# Fitting a nanobody to a DUF2470 domain

How does a binder grip a site that offers exposed backbone, small polar side chains and a little hydrophobic surface? Backbone hydrogen bonds need precise alignment, while nonpolar groups need partners of the right shape. That is the problem posed by this DUF2470 domain-containing protein from Euzebya.

Target sequence: MGDGRAPAGTLPPMSDYQRAVDHMNADHADALVDIVRHVTGMHVTGVTITSMDDRGFDVEIVDDDTTGTARIPFPDGPIDPSAVRQVMVDMTRRARDEA

Starting nanobody: EVQLVESGGGLVQPGGSLRLSCAASGRTYRIAAMAWFRQAPGQEREFVAGINFKYGIYLYADSVRGRFTNSRDNSKNTLYLQMNSLRAEDTAVYYCAAGADRNGKGGFSAEQIAYWGQGTLVTVSS

In silico complex, binder last:
Amino acid sequence: MGDGRAPAGTLPPMSDYQRAVDHMNADHADALVDIVRHVTGMHVTGVTITSMDDRGFDVEIVDDDTTGTARIPFPDGPIDPSAVRQVMVDMTRRARDEA
Amino acid sequence: EVQLVESGGGLVQPGGSLRLSCAASGRTYRIAAMAWFRQAPGQEREFVAGINFKYGIYLYADSVRGRFTNSRDNSKNTLYLQMNSLRAEDTAVYYCAAGADRNGKGGFSAEQIAYWGQGTLVTVSS
């Protein structure tokens, strides 16, 4: 049970980042592909987040006949779990506008 | 220019292991990604495994996933391919490849590869 510990330098409740992970994987797979293509320049056809913390997220990536992993940083350093949704929206918008 | 030199190929029995090395020298600051490709007789060169250094990307062909591990020595511009559970179909000449830095974005398509090594032969046979 979390209680009021500062987010930075502690082990935050994993449920807050995990809820964002579950939501993005379930409902926003296309956005994840767009983000990873934009950030890395890699052609990928599928992306699944495997973990997230205050500095970014790890993904499993798929291209037709290849699979792999990557680490995608949040663009402006560590974020609080409450900011994850807006940061992911901003990253998606940037990827789509700059594609 | 950048030079890539592979080593570590050889003859191995099915189920065995080999570790390939690729040493990069020259203007290595131009390299954003490194990869292994392979070519069996009569086949086109195919992607095996790759690393993009900026984003910690590790990518593997489905045929080798779980058996091969690509890694880099952070200090030496050296790429390694640990090949485990080798099969006859892994027999090929293995080429080290490097993609030039394009605004921090380096991929593994043939169009993105700027430098090739001369290859090292891996033979998996009883």

All structures and outcomes here are computed, with a model judging each interface in place of an experiment. Numbering runs sequentially along each chain, without an antibody numbering scheme.

The target presents a helix end (H38 to T40), a loop (G41, M42) and a strand (T66 to R71). The binder's CDR2 and adjoining framework pair with the strand, while CDR3 reaches the helix end and loop. Every mutation is in the binder, and each candidate is compared with the working design, the best so far.

## N52Q+Y55H

Problem: What follows from N52Q+Y55H in CDR2?

Solution: The pair is predicted to be harmless, and the working design stays. Neither residue at 52 holds a steady contact. Y55 packs against target V39, T40 and P73 and hydrogen bonds to the backbones of V39 and R71, whereas H55 keeps only the V39 packing. The contacts do not explain why this costs so little.

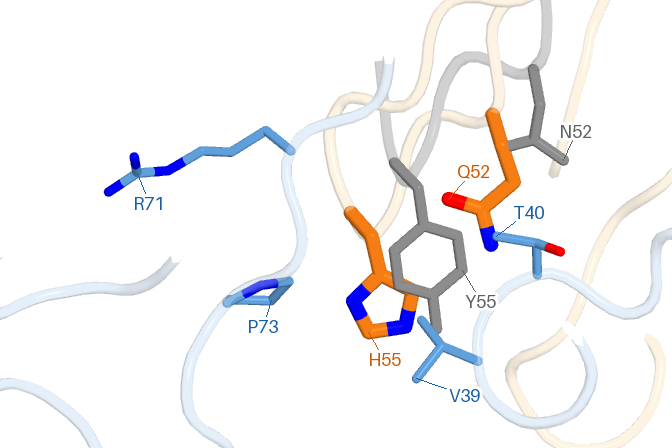
N52Q+Y55H near target V39, T40, R71 and P73, with old side chains gray, new ones orange and target residues blue. These views use one predicted model apiece and draw its polar contacts as dashes; only those that persist from model to model count as bonds in the text.

## L59M

Problem: How does L59M fare at the end of CDR2?

Solution: Predicted binding is stronger, and L59M enters the working design. Leucine packs against target M42 and I61. Methionine keeps both and adds T66, T67 and G68, probably because its longer, unbranched chain can follow the strand. Binder Q112 also gains a hydrogen bond to the target G41 backbone.

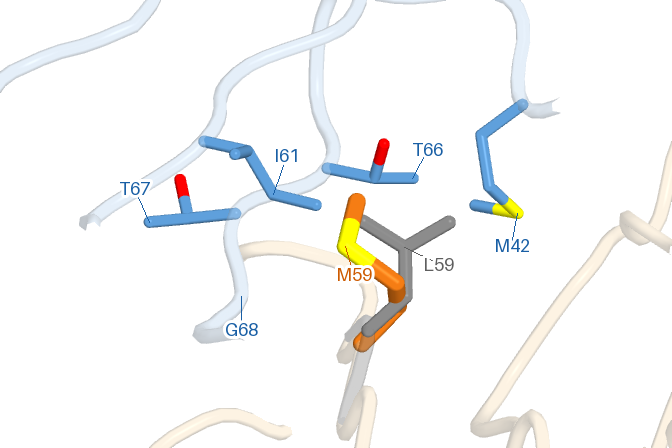
L59M with target M42, I61, T66, T67 and G68.

## I57L

Problem: What does moving a branch, with I57L in CDR2, do?

Solution: The mutation is predicted to be harmless but brings no gain, so I57 stays. Isoleucine lies against target T40, M42 and A70. Leucine loses M42, and binder K105 leaves target V39, yet a similarly sized hydrocarbon appears adequate.

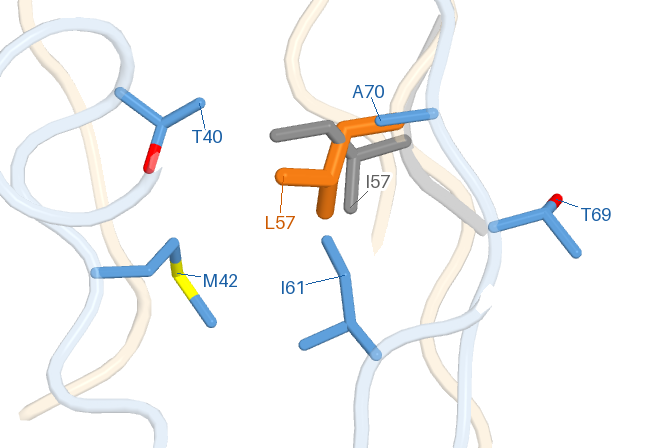
I57L with target T40, M42, I61, T69 and A70.

## N52T+Y58S

Problem: How do the small hydroxyl side chains of N52T+Y58S perform?

Solution: The candidate underperforms in silico. T52 reaches target M42, where N52 only grazed T40, but S58 loses the backbone hydrogen bond to target T69. Binder Y55 also loses its bond to target R71, and binder K105 its packing on V39. Strand pairing seems to loosen, though neither mutation is isolated.

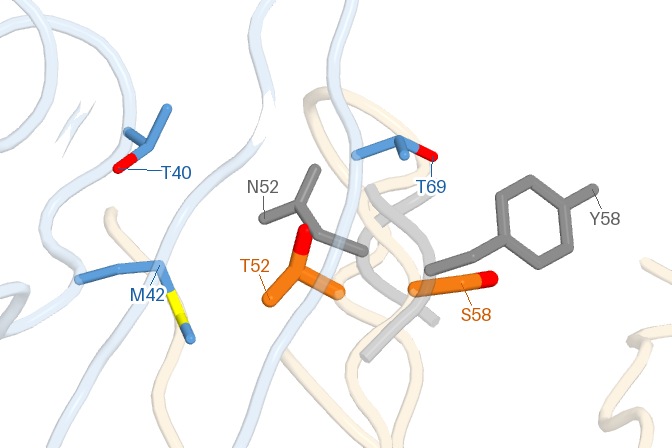
N52T+Y58S with target T40, M42 and T69.

## Y55H+F108Y

Problem: What happens with Y55H+F108Y, spanning CDR2 and CDR3?

Solution: The modelled interface deteriorates sharply, and no reliable pose emerges. F108 normally rests against target M42, where an added hydroxyl may fit poorly. Y55H was tolerated earlier, which casts suspicion on F108Y, but that was in a different background.

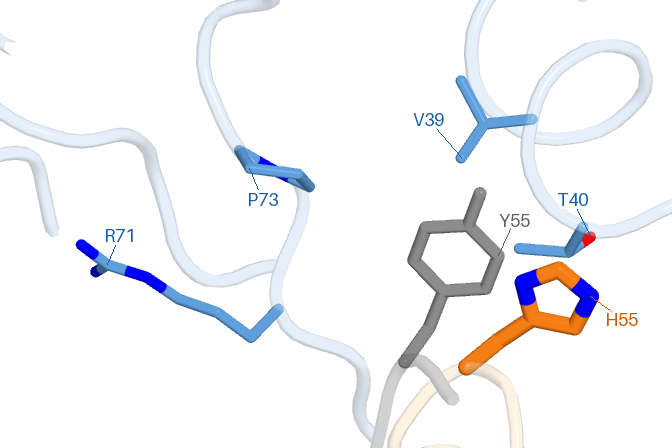
Y55H with target V39, T40, R71 and P73.

## I57Y+Y58N

Problem: What does I57Y+Y58N do to CDR2?

Solution: Predicted binding is far weaker, and the model cannot place the binder with confidence. Tyrosine may crowd the space I57 fills beside target T40, M42 and A70, or asparagine may unsettle the pairing with T69.

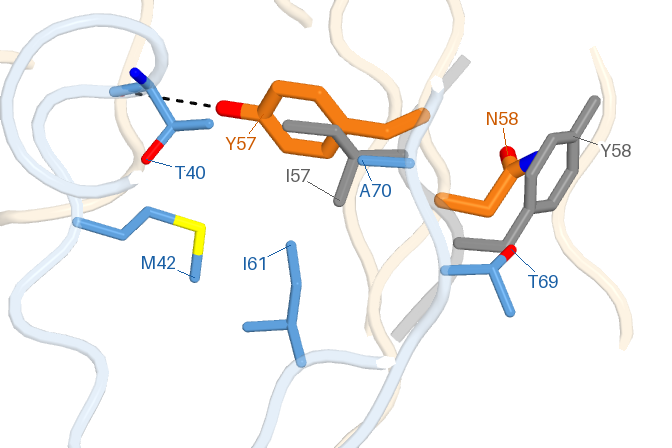
I57Y+Y58N with target T40, M42, I61, T69 and A70.

## G107I

Problem: How does CDR3 respond to G107I?

Solution: The mutation is predicted to be harmful. Glycine only brushes target M42, and isoleucine finds no lasting contact. Binder G106 loses its backbone bond to target T40, while binder Y55 and K105 leave target P73 and V39, respectively. The loop may depend on glycine's backbone freedom.

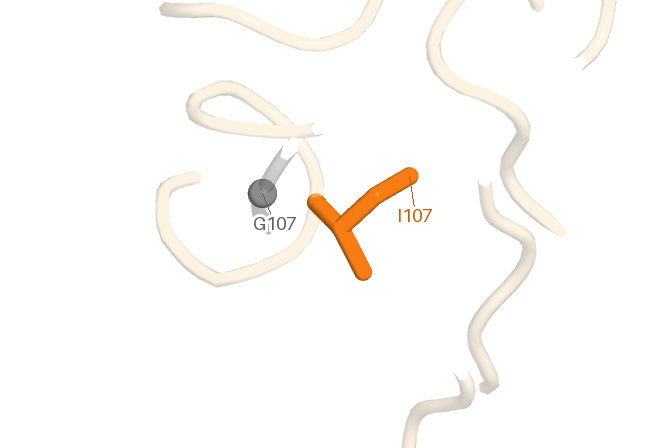
G107I, with the old binder laid onto the new pose and no target residue close enough to draw.

## K105Q+G106D

Problem: What comes of K105Q+G106D in CDR3?

Solution: The modelled interface deteriorates. K105 hydrogen bonds to the target H38 backbone and lies along V39, T40 and G41, whereas Q105 only bonds to the G41 backbone. D106 loses glycine's bond to target T40, and binder Y55 and Q112 lose bonds too. Lysine's reach and glycine's flexibility may both matter.

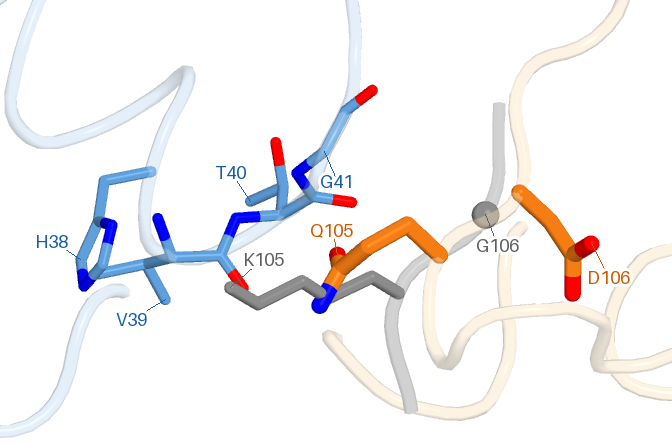
K105Q+G106D with target H38, V39, T40 and G41.

## G107E

Problem: What about a charge in CDR3, with G107E?

Solution: Predicted binding is weaker. Glutamate makes no steady contact, binder G106 again loses target T40, and binder Y55 loses its V39 hydrogen bond and P73 packing. Such similar losses from unlike side chains suggest that glycine's small size or flexibility is what counts.

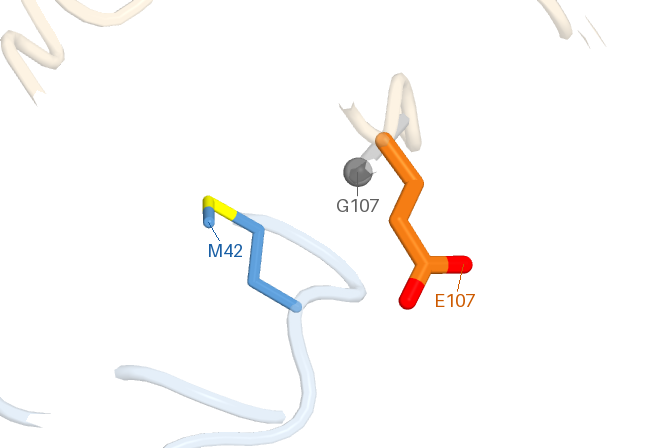
G107E with target M42.

## Y55G

Problem: What follows when Y55G removes a CDR2 side chain?

Solution: The candidate underperforms badly in silico, with no dependable pose. Glycine cannot cover target V39, T40 and P73 as tyrosine does. Since histidine was once tolerated, a ring here may be the minimum requirement.

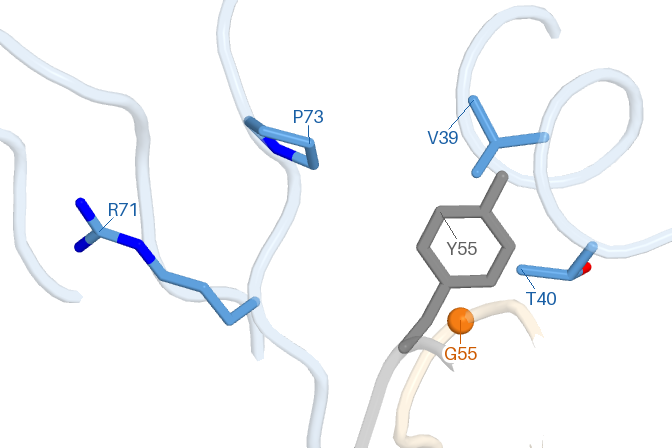
Y55G with target V39, T40, R71 and P73.

## I57R

Problem: How does CDR2 take the positive charge of I57R?

Solution: The mutation is predicted to be very harmful, leaving the pose unresolved. Target T40, M42 and A70, which surround isoleucine, offer no countercharge, so burying arginine there is probably costly.

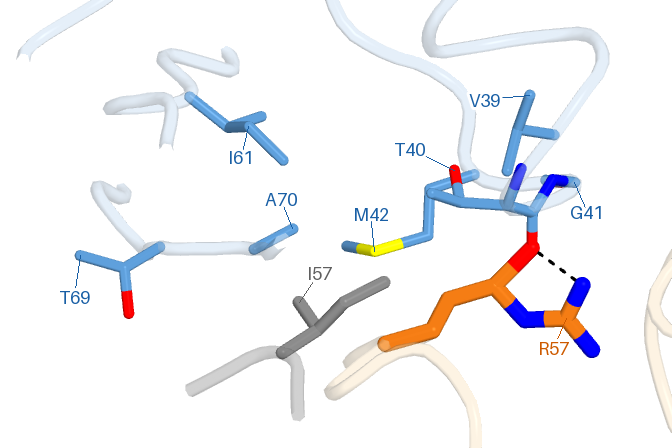
I57R with target V39, T40, G41, M42, I61, T69 and A70.

## I57K

Problem: How does the slimmer cation of I57K compare?

Solution: Predicted binding is far weaker than the working design's, again without a credible pose. Lysine also brings length and charge to the patch around target M42 and A70, which seems to prefer compact hydrocarbon.

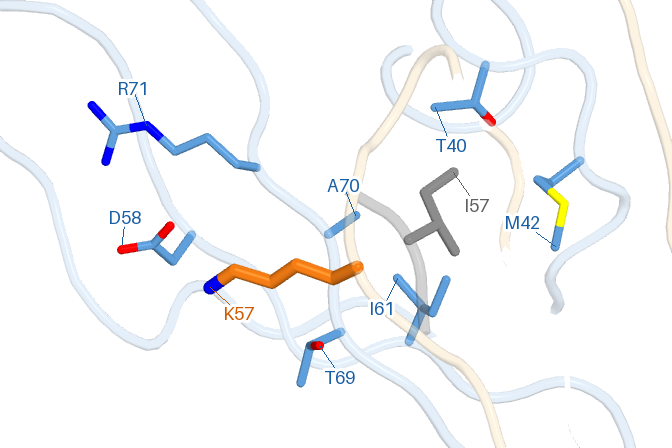
I57K laid onto the earlier design's pose, with target T40, M42, D58, I61, T69, A70 and R71.

## M59K+K105Y

Problem: What does M59K+K105Y do across CDR2 and CDR3?

Solution: The modelled interface deteriorates severely, and the binder's placement becomes uncertain. K59 would put charge against target M42 and I61, while Y105 removes the amine suited to the target H38 backbone. Either could be responsible.

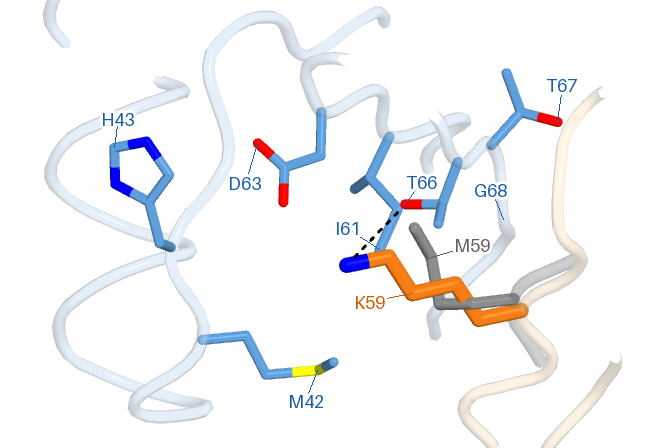
M59K with target M42, H43, I61, D63, T66, T67 and G68.

## Y58T

Problem: What is the effect of Y58T in CDR2?

Solution: It is predicted to be neutral, so Y58 stays. Threonine, a good strand former, keeps the backbone bond to target T69 and adds another hydrogen bond to that residue. An extra bond need not pay, perhaps because water serves those groups equally well.

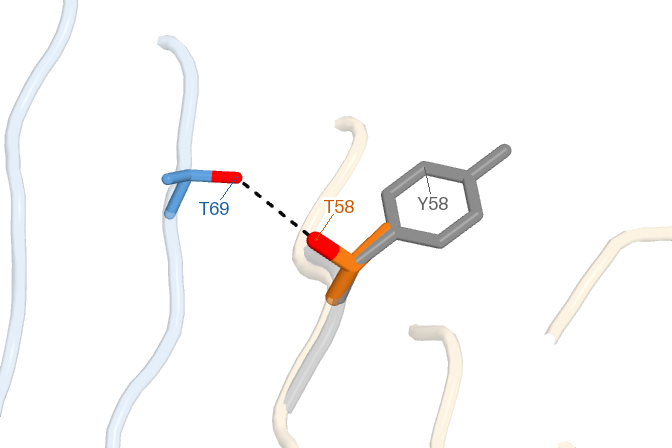
Y58T with target T69.

## G56S+I57Y

Problem: How does CDR2 fare with G56S+I57Y?

Solution: Predicted binding is much weaker, and no convincing pose is found. G56 only skims target T69 and A70, while I57 packs against T40, M42 and A70. Both candidates carrying I57Y lose their pose, which suggests crowding without isolating it.

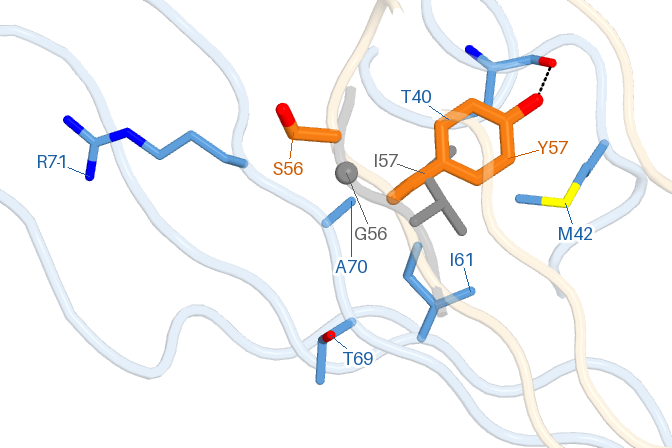
G56S+I57Y with target T40, M42, I61, T69, A70 and R71.

## G56S+Y58F

Problem: How does CDR2 fare with G56S+Y58F?

Solution: The candidate outperforms by a wide margin in silico and becomes the working design. S56 lightly touches target R71 as well as T69 and A70, and F58 keeps the backbone bond to T69. These small changes do not explain the gain. Serine might steady the turn, but neither mutation can be credited alone.

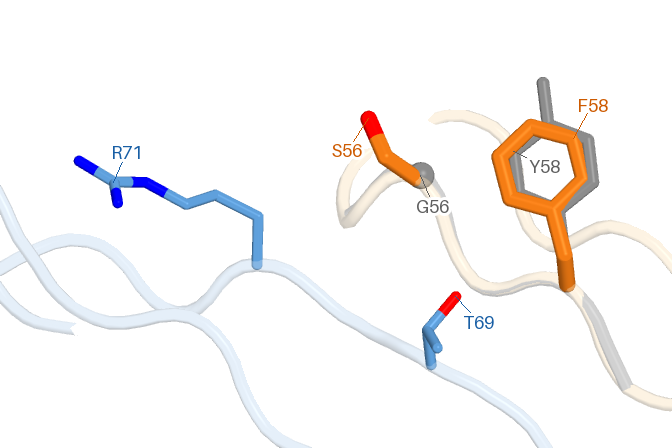
G56S+Y58F with target T69 and R71.

## F58I+F108K

Problem: What results from replacing two rings, with F58I+F108K?

Solution: The pair is predicted to be harmful. I58 keeps the backbone bond to target T69. K108 gives up target M42, packs on T66 and forms a salt bridge and backbone hydrogen bond with D63. Meanwhile binder K105 loses target H38, V39 and T40, suggesting that CDR3 is drawn off the helix end.

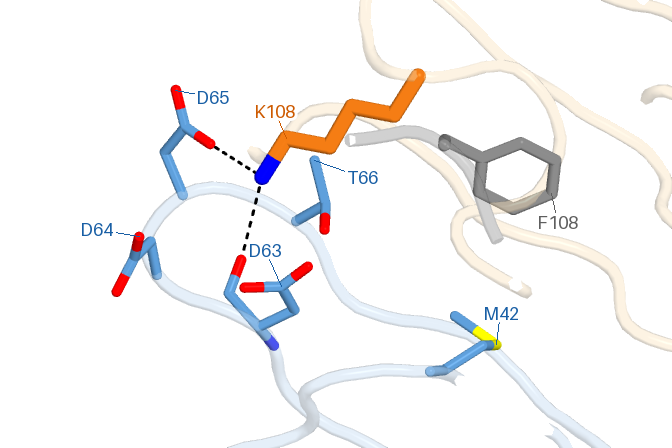
F108K with target M42, D63, D64, D65 and T66.

## Y55F+F108K

Problem: What happens with Y55F+F108K?

Solution: Predicted binding is far weaker. F55 keeps tyrosine's packing but lacks the hydroxyl that bonds to the target V39 backbone. K108 again trades target M42 for D63 and T66, and binder K105 loses the same contacts. Even another salt bridge, from binder R65 to target E60, does not compensate.

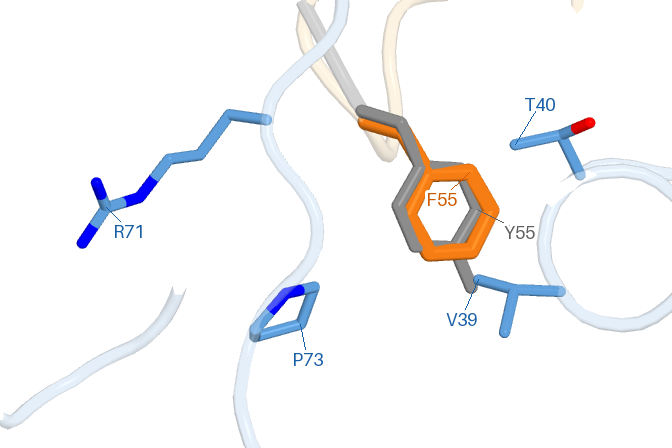
Y55F with target V39, T40, R71 and P73.

## Y55F+F58I

Problem: What does Y55F+F58I do within CDR2?

Solution: It underperforms in silico. Backbone pairing with target T69 and R71 survives, and the evident loss is the Y55 hydrogen bond to target V39. However, the Y55H candidate once lost that bond harmlessly, so F58I may share the responsibility.

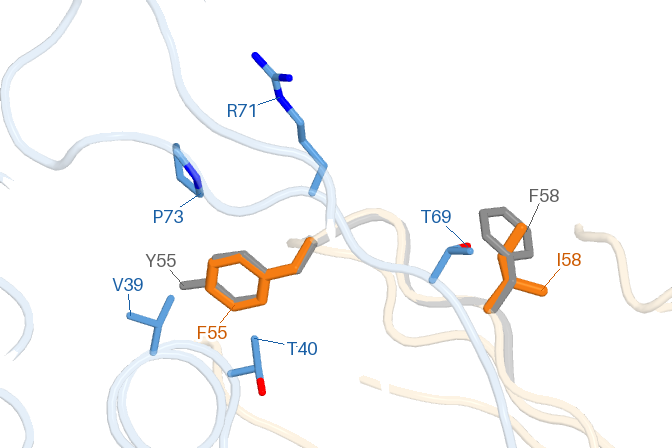
Y55F+F58I with target V39, T40, T69, R71 and P73.

## What this target wants

The best design carries G56S+Y58F+L59M. It far outperforms the starting nanobody in silico, although its predicted interface is only moderately confident.

Final sequence: EVQLVESGGGLVQPGGSLRLSCAASGRTYRIAAMAWFRQAPGQEREFVAGINFKYSIFMYADSVRGRFTNSRDNSKNTLYLQMNSLRAEDTAVYYCAAGADRNGKGGFSAEQIAYWGQGTLVTVSS

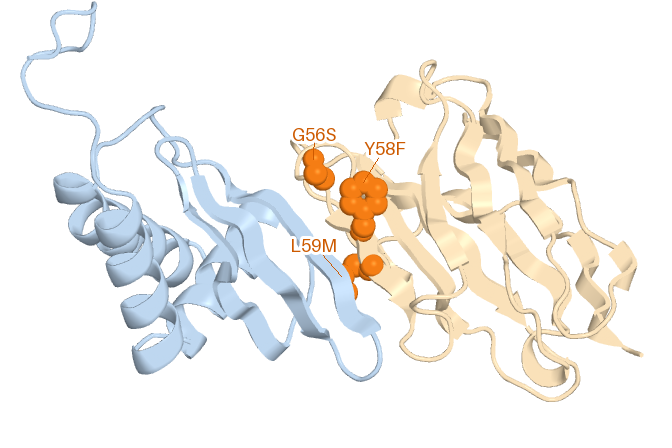
The final complex, with the target pale blue, the binder pale orange and the side chains that differ from the start as orange spheres.

The predictions favor a binder that pairs its backbone with the target, through binder Y55, F58, Y60 and D62 to target R71, T69, T67 and D65. They favor serine at binder 56 together with phenylalanine at 58, tyrosine at 55, a compact aliphatic residue at 57 and methionine at 59.

In CDR3, they favor keeping K105 at the target's helix end, glycines at 106 and 107, and F108 against target M42, though only 107 is tested alone. They disfavor stripping the side chain from 55, placing positive charge or probably a large ring at 57, adding bulk at 107, and trading packing on target M42 for a salt bridge.